# Minibinder variants against a phage protein

Target (phage protein): MKKVSEVEILSLTGLLKMENDAVIAQRAINVLITDEDLKRQGEASVLAAEGRIKALKKFIEENQEIIVREE

Starting binder: MEKLEEAEEFTEEFVESADDMDLEELEEAFEEFKSLAAEAKAEILSDPELSDDEKVRALQRLAAAFHRFRSVFTRRLLEVLSQ

This is the structural model for those sequences.
């Protein structure tokens, strides 16, 4: 079992934010794309990012040691 | 579209050097790319000389670079955290 430090959790949280921002931006672009090949690429990118978001959240949940105070 | 090209170039350089980066270097690269991407997005959206179609295509180029950066960054970050 691998332990993840507080500094490493902050890095993963930053990556999650970046992935969420990318999904928002890509969805906005996809609405405007009329070229079929580009639209398909954009839609695939959203699905890939959503998959990475789920994988990162799962990684954090399974490997997290919370040093951060509760309450 | 000067900032868009900078973001694309930064991504290519990052992809080439990511395997040699430690956590601190990855965090610095992450912040630098975020800054360039935000500037490129603002530059594209505010350019009065770009048609709507040109803006959409430029934004998709930026998104592709962002996707490529995130893919390599995520892989390398998880490698570093596993060491």
């Amino acid at each position: 079992m691998k332990k993840v430090s507080e500094v490493e959790i902050l890095s993963l949280t930053g990556l999650l934010k970046m992935e969420n921002d990318a999904v928002i931006a890509q969805r906005a672009i996809n609405v405007l794309i009329t070229d079929e090949d580009l639209k398909r690429q954009g839609e695939a990118s959203v699905l890939a990012a959503e998959g990475r978001i789920k994988a990162l959240k799962k990684f954090i949940e399974e490997n997290q040691e919370i040093i951060v105070r509760e309450e | 579209m000067e900032k868009l090209e900078e973001a694309e170039e930064f991504t290519e350089e990052f992809v080439e050097s990511a395997d040699d980066m430690d956590l601190e270097e990855l965090e610095e690269a992450f912040e630098e790319f975020k800054s360039l991407a935000a500037e490129a997005k603002a530059e594209i959206l505010s350019d009065p000389e770009l048609s709507d179609d040109e803006k959409v295509r430029a934004l998709q180029r930026l998104a592709a670079a962002f996707h490529r950066f995130r893919s390599v960054f995520t892989r390398r970050l998880l490698e570093v955290l596993s060491q």

All structures and binding effects described here were computed, and none was measured.

## The binder's third helix

The first candidate, with leucine in place of binder Arg70, was a far better predicted binder than the starting design. The starting design could not be placed reliably on the target, whereas the candidate took up a defined position with Leu70 against target Glu19. Although arginine might be expected to pair with a glutamate, this site appeared to prefer a compact nonpolar side chain. The mutation was carried forward.

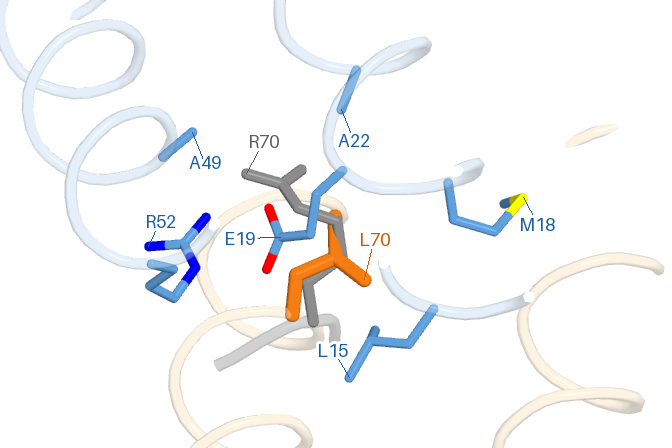
Leucine (orange) in place of binder Arg70 (gray), with target residues including Met18, Glu19 and Arg52 in blue. Here and below, any dashes link polar atoms that lie close in one sampled model; the text counts only contacts that most of the models share.

Tyrosine in place of the new Leu70 was predicted to be strongly deleterious. With the leucine contact to target Glu19 removed, the binder again lacked a dependable position. The site may have too little room for either a long arginine or a bulky aromatic ring, and leucine was retained.

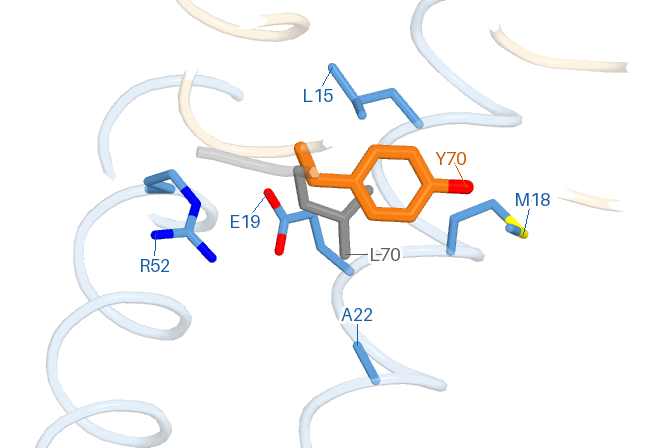
Tyrosine in place of binder Leu70, shown with target Met18, Glu19 and Arg52.

With tryptophan in place of binder Ser71, predicted binding was reduced relative to the best design so far. Both side chains lay against target Arg52, so the contacts did not explain the difference. Serine stayed.

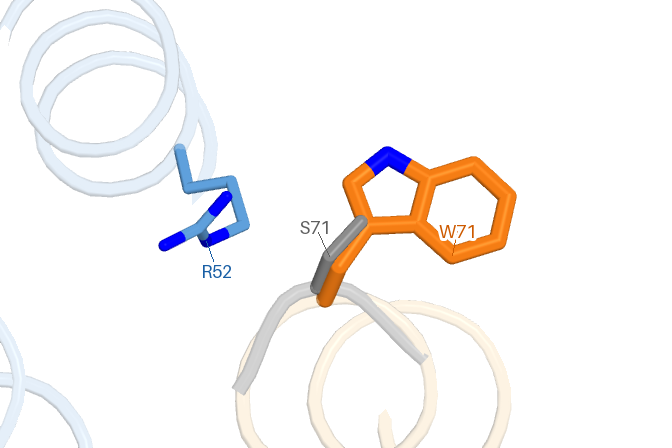
Tryptophan in place of binder Ser71, beside target Arg52.

Tyrosines in place of both Ala64 and His67 made a much poorer predicted binder, which was set aside. Ala64 had made no lasting contact, but His67 had rested against target Ala22, Gln26 and Ser45 and hydrogen-bonded to that glutamine. The candidate had no reliable binding arrangement. Crowding at position 67 was a plausible cause, although the two mutations were not separated.

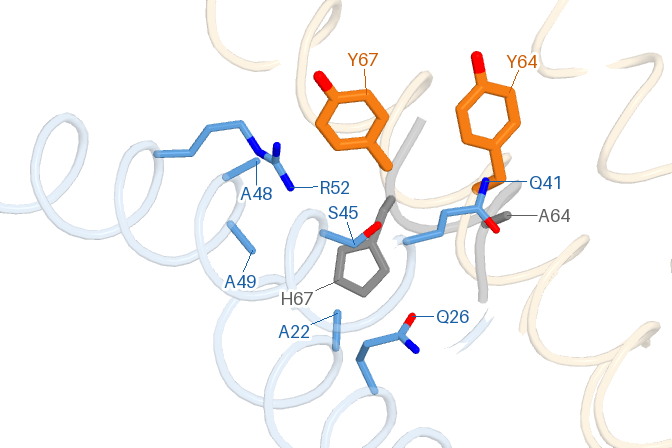
Tyrosines in place of binder Ala64 and His67, shown with target Ala22, Gln26, Gln41 and Ser45.

Serine in place of binder Val56, together with methionine in place of Phe66, was predicted to diminish binding. Ser56 lost the valine's hold on target Leu32 and Ile33, and Met66 only grazed target Met18 and Ala22, where the phenyl ring had sat. Elsewhere, binder Phe30 reached target Gly14, and target Met18 exchanged a contact with binder Lys34 for one with Phe33. Either mutation could have weakened hydrophobic packing, and neither was kept.

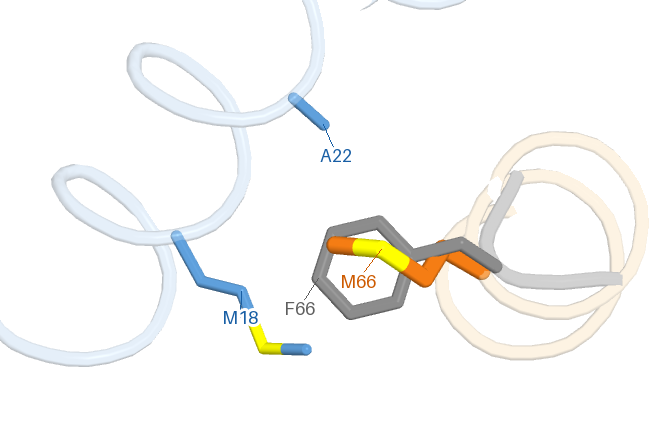
Methionine in place of binder Phe66, shown with target Met18 and Ala22.

Leucine in place of binder Gln60 sharply reduced predicted binding. The glutamine had hydrogen-bonded to target Gln26 and Gln41 while touching Ile33 and Leu38. Leucine met target Ile29 and Ile33, but its side chain could form no hydrogen bonds, and binder Val56 and Leu59 lost their neighboring contacts. The amide probably helped position this end of the helix, and Gln60 was retained.

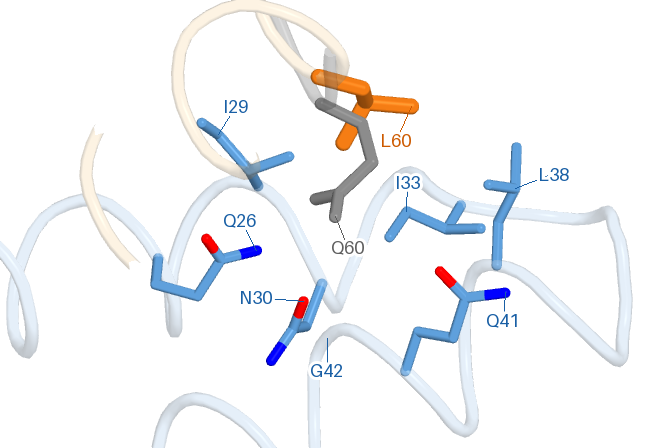
Leucine in place of binder Gln60, shown with target Gln26, Ile29, Ile33 and Gln41.

## The second helix and its neighbor

Arginine in place of Phe30, on the binder's second helix, was predicted to boost binding greatly. Phenylalanine had lain against target Leu15 and Met18. Arginine gave up the former contact, kept the latter and added a hydrogen bond to the backbone of target Ser11. Its aliphatic stem and polar tip seemed to suit a site offering both kinds of interaction. This candidate, carrying Arg30 and Leu70, became the best design so far.

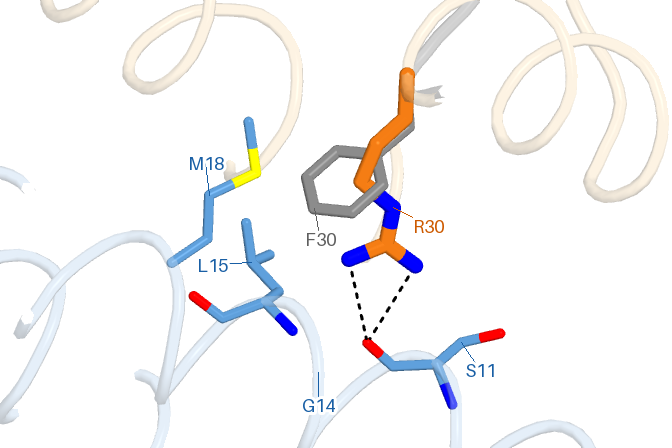
Arginine in place of binder Phe30, shown with target Ser11, Gly14, Leu15 and Met18.

On the third helix, glutamate in place of Leu59 plus arginine in place of His67 gave a far poorer predicted binder. Leu59 had lightly brushed target Ile29, and His67 had contacted target Ala22, Gln26 and Ser45. The candidate could not be positioned with any certainty and was dropped. A charge beside the isoleucine, an overlong side chain at position 67, or both may have been responsible.

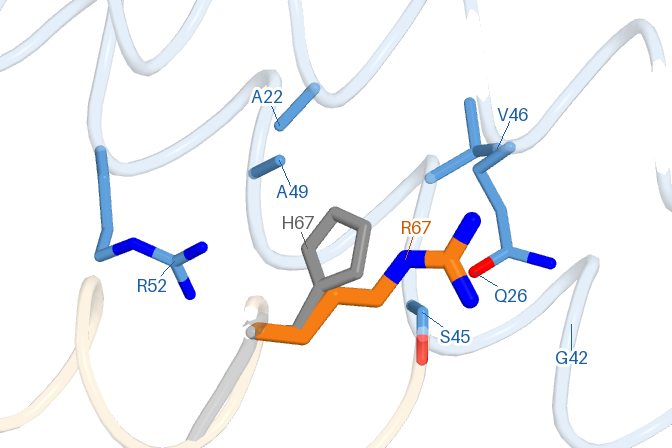
Arginine in place of binder His67, overlaid on the earlier design's pose, with target Ala22, Gln26, Ser45 and Arg52.

Alanine in place of binder Ser71 was predicted to be neutral. Alanine touched target Arg52 as serine had, suggesting that the hydroxyl contributed little. The best design so far was not replaced.

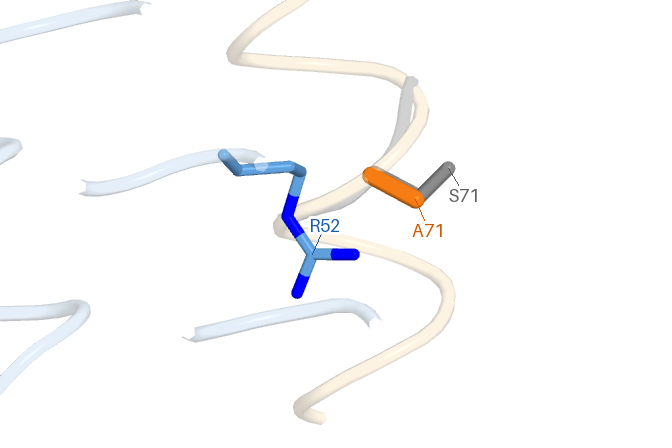
Alanine in place of binder Ser71, beside target Arg52.

Combining isoleucine in place of binder Lys34 with serine in place of Gln60 was predicted to be deleterious. Ile34 preserved the lysine's contact with target Met18. The short Ser60 reached only target Leu38, losing Ile33 and the hydrogen bonds to Gln26 and Gln41. Those losses were the likelier explanation, though the pairing left this unproven, and both mutations were discarded.

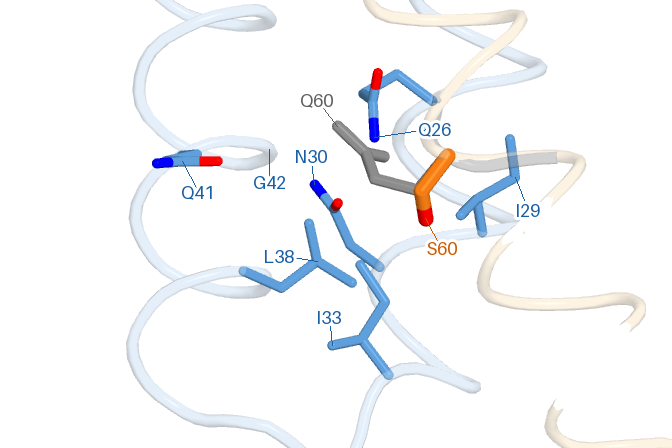
Serine in place of binder Gln60, shown with target Gln26, Ile33, Leu38 and Gln41.

Leucine in place of Gln60, now in the binder containing Arg30, again reduced predicted binding and was not adopted. It nestled among target Ile29, Ile33 and Leu38, but the glutamine's hydrogen bonds were gone and binder Val56 parted from target Ile33. Nonpolar contact apparently could not substitute for the polar pairing.

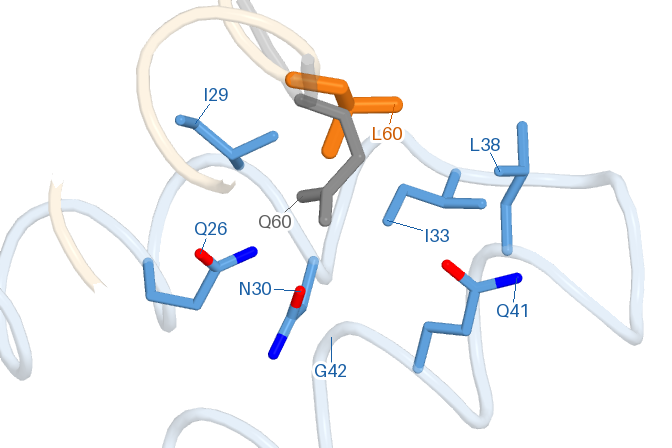
Leucine in place of binder Gln60, shown with target Gln26, Ile29, Ile33, Leu38 and Gln41.

The candidate with threonine in place of Ala63 was a poorer predicted binder. Threonine pressed against target Gln26 and Ile29, which alanine had only skimmed, and hydrogen bonds appeared from binder Arg30 to target Ser11 and from binder His67 to the backbone of target Ala22. However, binder Gln60 lost its bond to target Gln41, and binder Val56 lost target Ile33. The branched side chain may have displaced its neighbors. Ala63 stayed.

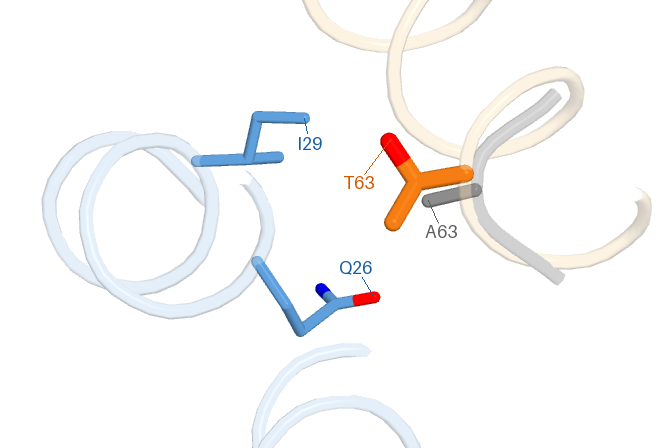
Threonine in place of binder Ala63, shown with target Gln26 and Ile29.

Tyrosines in place of binder Arg30 and His67 were predicted to diminish binding severely. No trustworthy arrangement remained, whereas Arg30 had engaged target Ser11 and Met18, and His67 target Ala22, Gln26 and Ser45. Both candidates containing Tyr67 had thus fared badly, but each carried a second mutation that could share the blame. The pair was rejected.

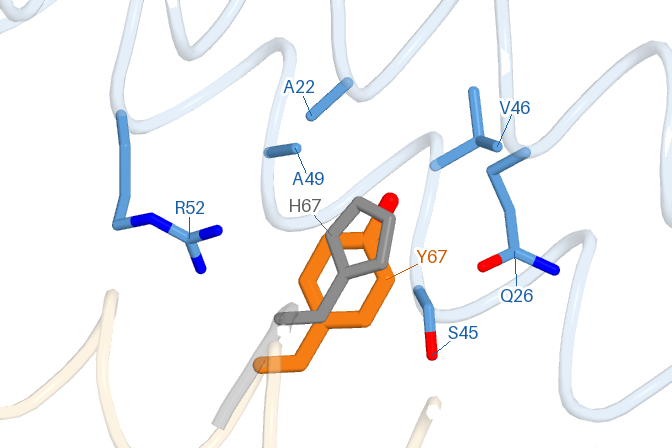
Tyrosine in place of binder His67, shown with target Ala22, Gln26, Ser45 and Arg52.

## The edges and center of the interface

Serine in place of binder Leu77 left predicted binding essentially unchanged. Leucine had covered target Ser11 and Leu12, while serine made only glancing contact with target Leu15. New contacts may have compensated, since binder Leu23 settled against target Glu8 and binder Arg30 gained a hydrogen bond to target Ser11. Leu77 was kept.

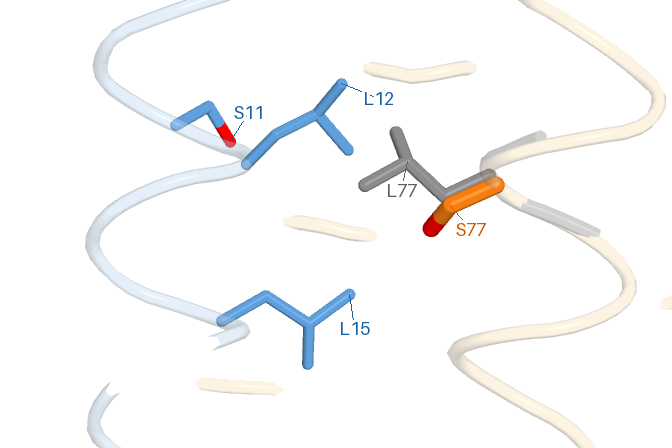
Serine in place of binder Leu77, shown with target Ser11, Leu12 and Leu15.

Phenylalanine in place of binder Leu23, with alanine in place of Ser71, improved predicted binding. Leu23 had scarcely reached target Glu8 and Ser11, whereas the larger ring lay against both and also against Val7. Binder position 71 still touched target Arg52. Because Ala71 alone had been neutral, the gain probably came from Phe23. Both mutations entered the best design so far.

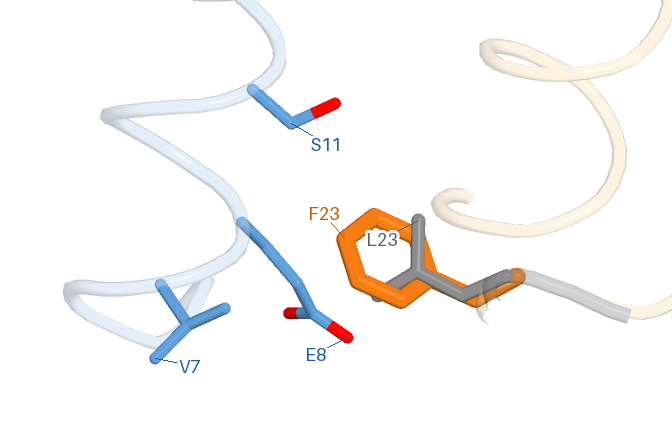
Phenylalanine in place of binder Leu23, shown with target Val7, Glu8 and Ser11.

Phenylalanine in place of binder Val56 and glutamine in place of His67 were together predicted to be neutral. Phe56 added target Ile29 to the valine's contacts with Leu32 and Ile33. Gln67 kept target Ser45 but traded Ala22 and Gln26 for a hydrogen bond to Arg52. Binder Phe33 gained target Met18, while binder Gln60 lost target Gln26 and Ile33, and binder Ala71 lost target Arg52. Gains and losses may have cancelled, and the candidate was not carried forward.

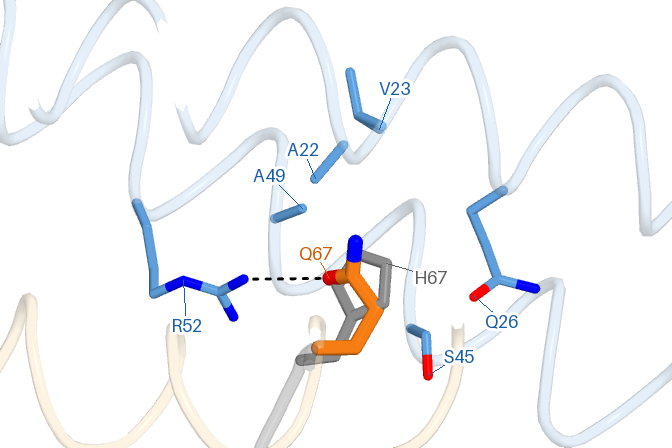
Glutamine in place of binder His67, shown with target Ala22, Gln26, Ser45 and Arg52.

With leucine in place of binder Phe23 and alanine in place of Leu70, predicted binding was greatly reduced. Leu23 only brushed the target patch that the ring had covered. Ala70 made faint contact with target Glu19 and Arg52, where leucine had sat firmly against target Met18 and Glu19. Binder Arg30 lost its backbone hydrogen bond and Lys34 its contact, while contacts shifted at Glu27, Phe33 and His67. The smaller side chains probably left both sites underfilled, and neither was kept.

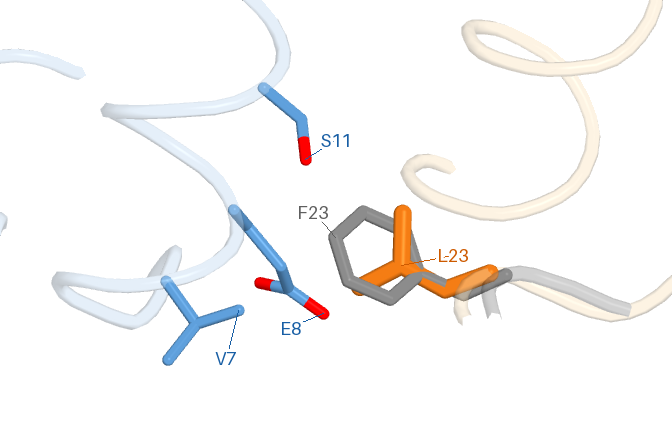
Leucine in place of binder Phe23, shown with target Val7, Glu8 and Ser11.

## The whole interface

The best design overall carried Phe23, Arg30, Leu70 and Ala71. It was a far better predicted binder than the starting design, and its interface was modelled with confidence.

Final binder: MEKLEEAEEFTEEFVESADDMDFEELEEAREEFKSLAAEAKAEILSDPELSDDEKVRALQRLAAAFHRFLAVFTRRLLEVLSQ

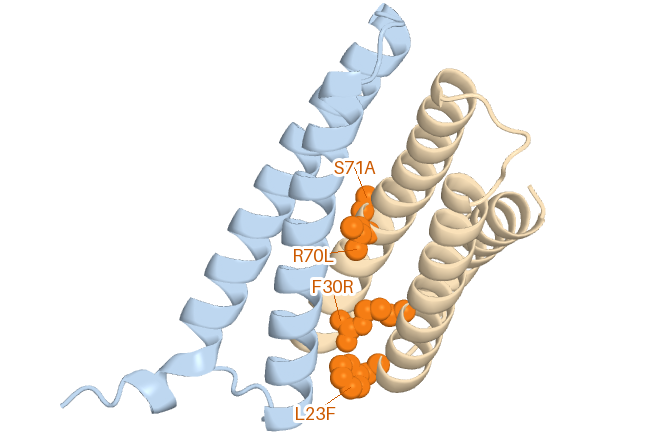
The final complex, with the target in pale blue, the binder in pale orange and side chains that differ from the start as orange spheres.

The predictions favored a medium-sized hydrophobic side chain, leucine, at binder position 70 against target Met18 and Glu19. They also favored arginine at 30 to reach the backbone of target Ser11, glutamine at 60 to bond with target Gln26 and Gln41, and probably an aromatic ring at 23 over target Val7, Glu8 and Ser11.

Around these positions, binder Val56 and Leu59 covered target Ile29, Leu32 and Ile33, while binder Phe66 and His67 flanked target Ala22. Binder Phe73, Thr74, Leu78 and Leu81 met target Leu12, Leu15, Leu56 and Phe59, although these binder positions were never varied. Position 71 accepted serine or alanine, and position 77 tolerated serine.

The predictions argued against arginine or tyrosine at binder position 70, leucine at 60, threonine at 63 and tryptophan at 71. Less certainly, because the evidence came from paired mutations, they disfavored tyrosine or arginine at 67 and smaller side chains at 56, 60 and 70.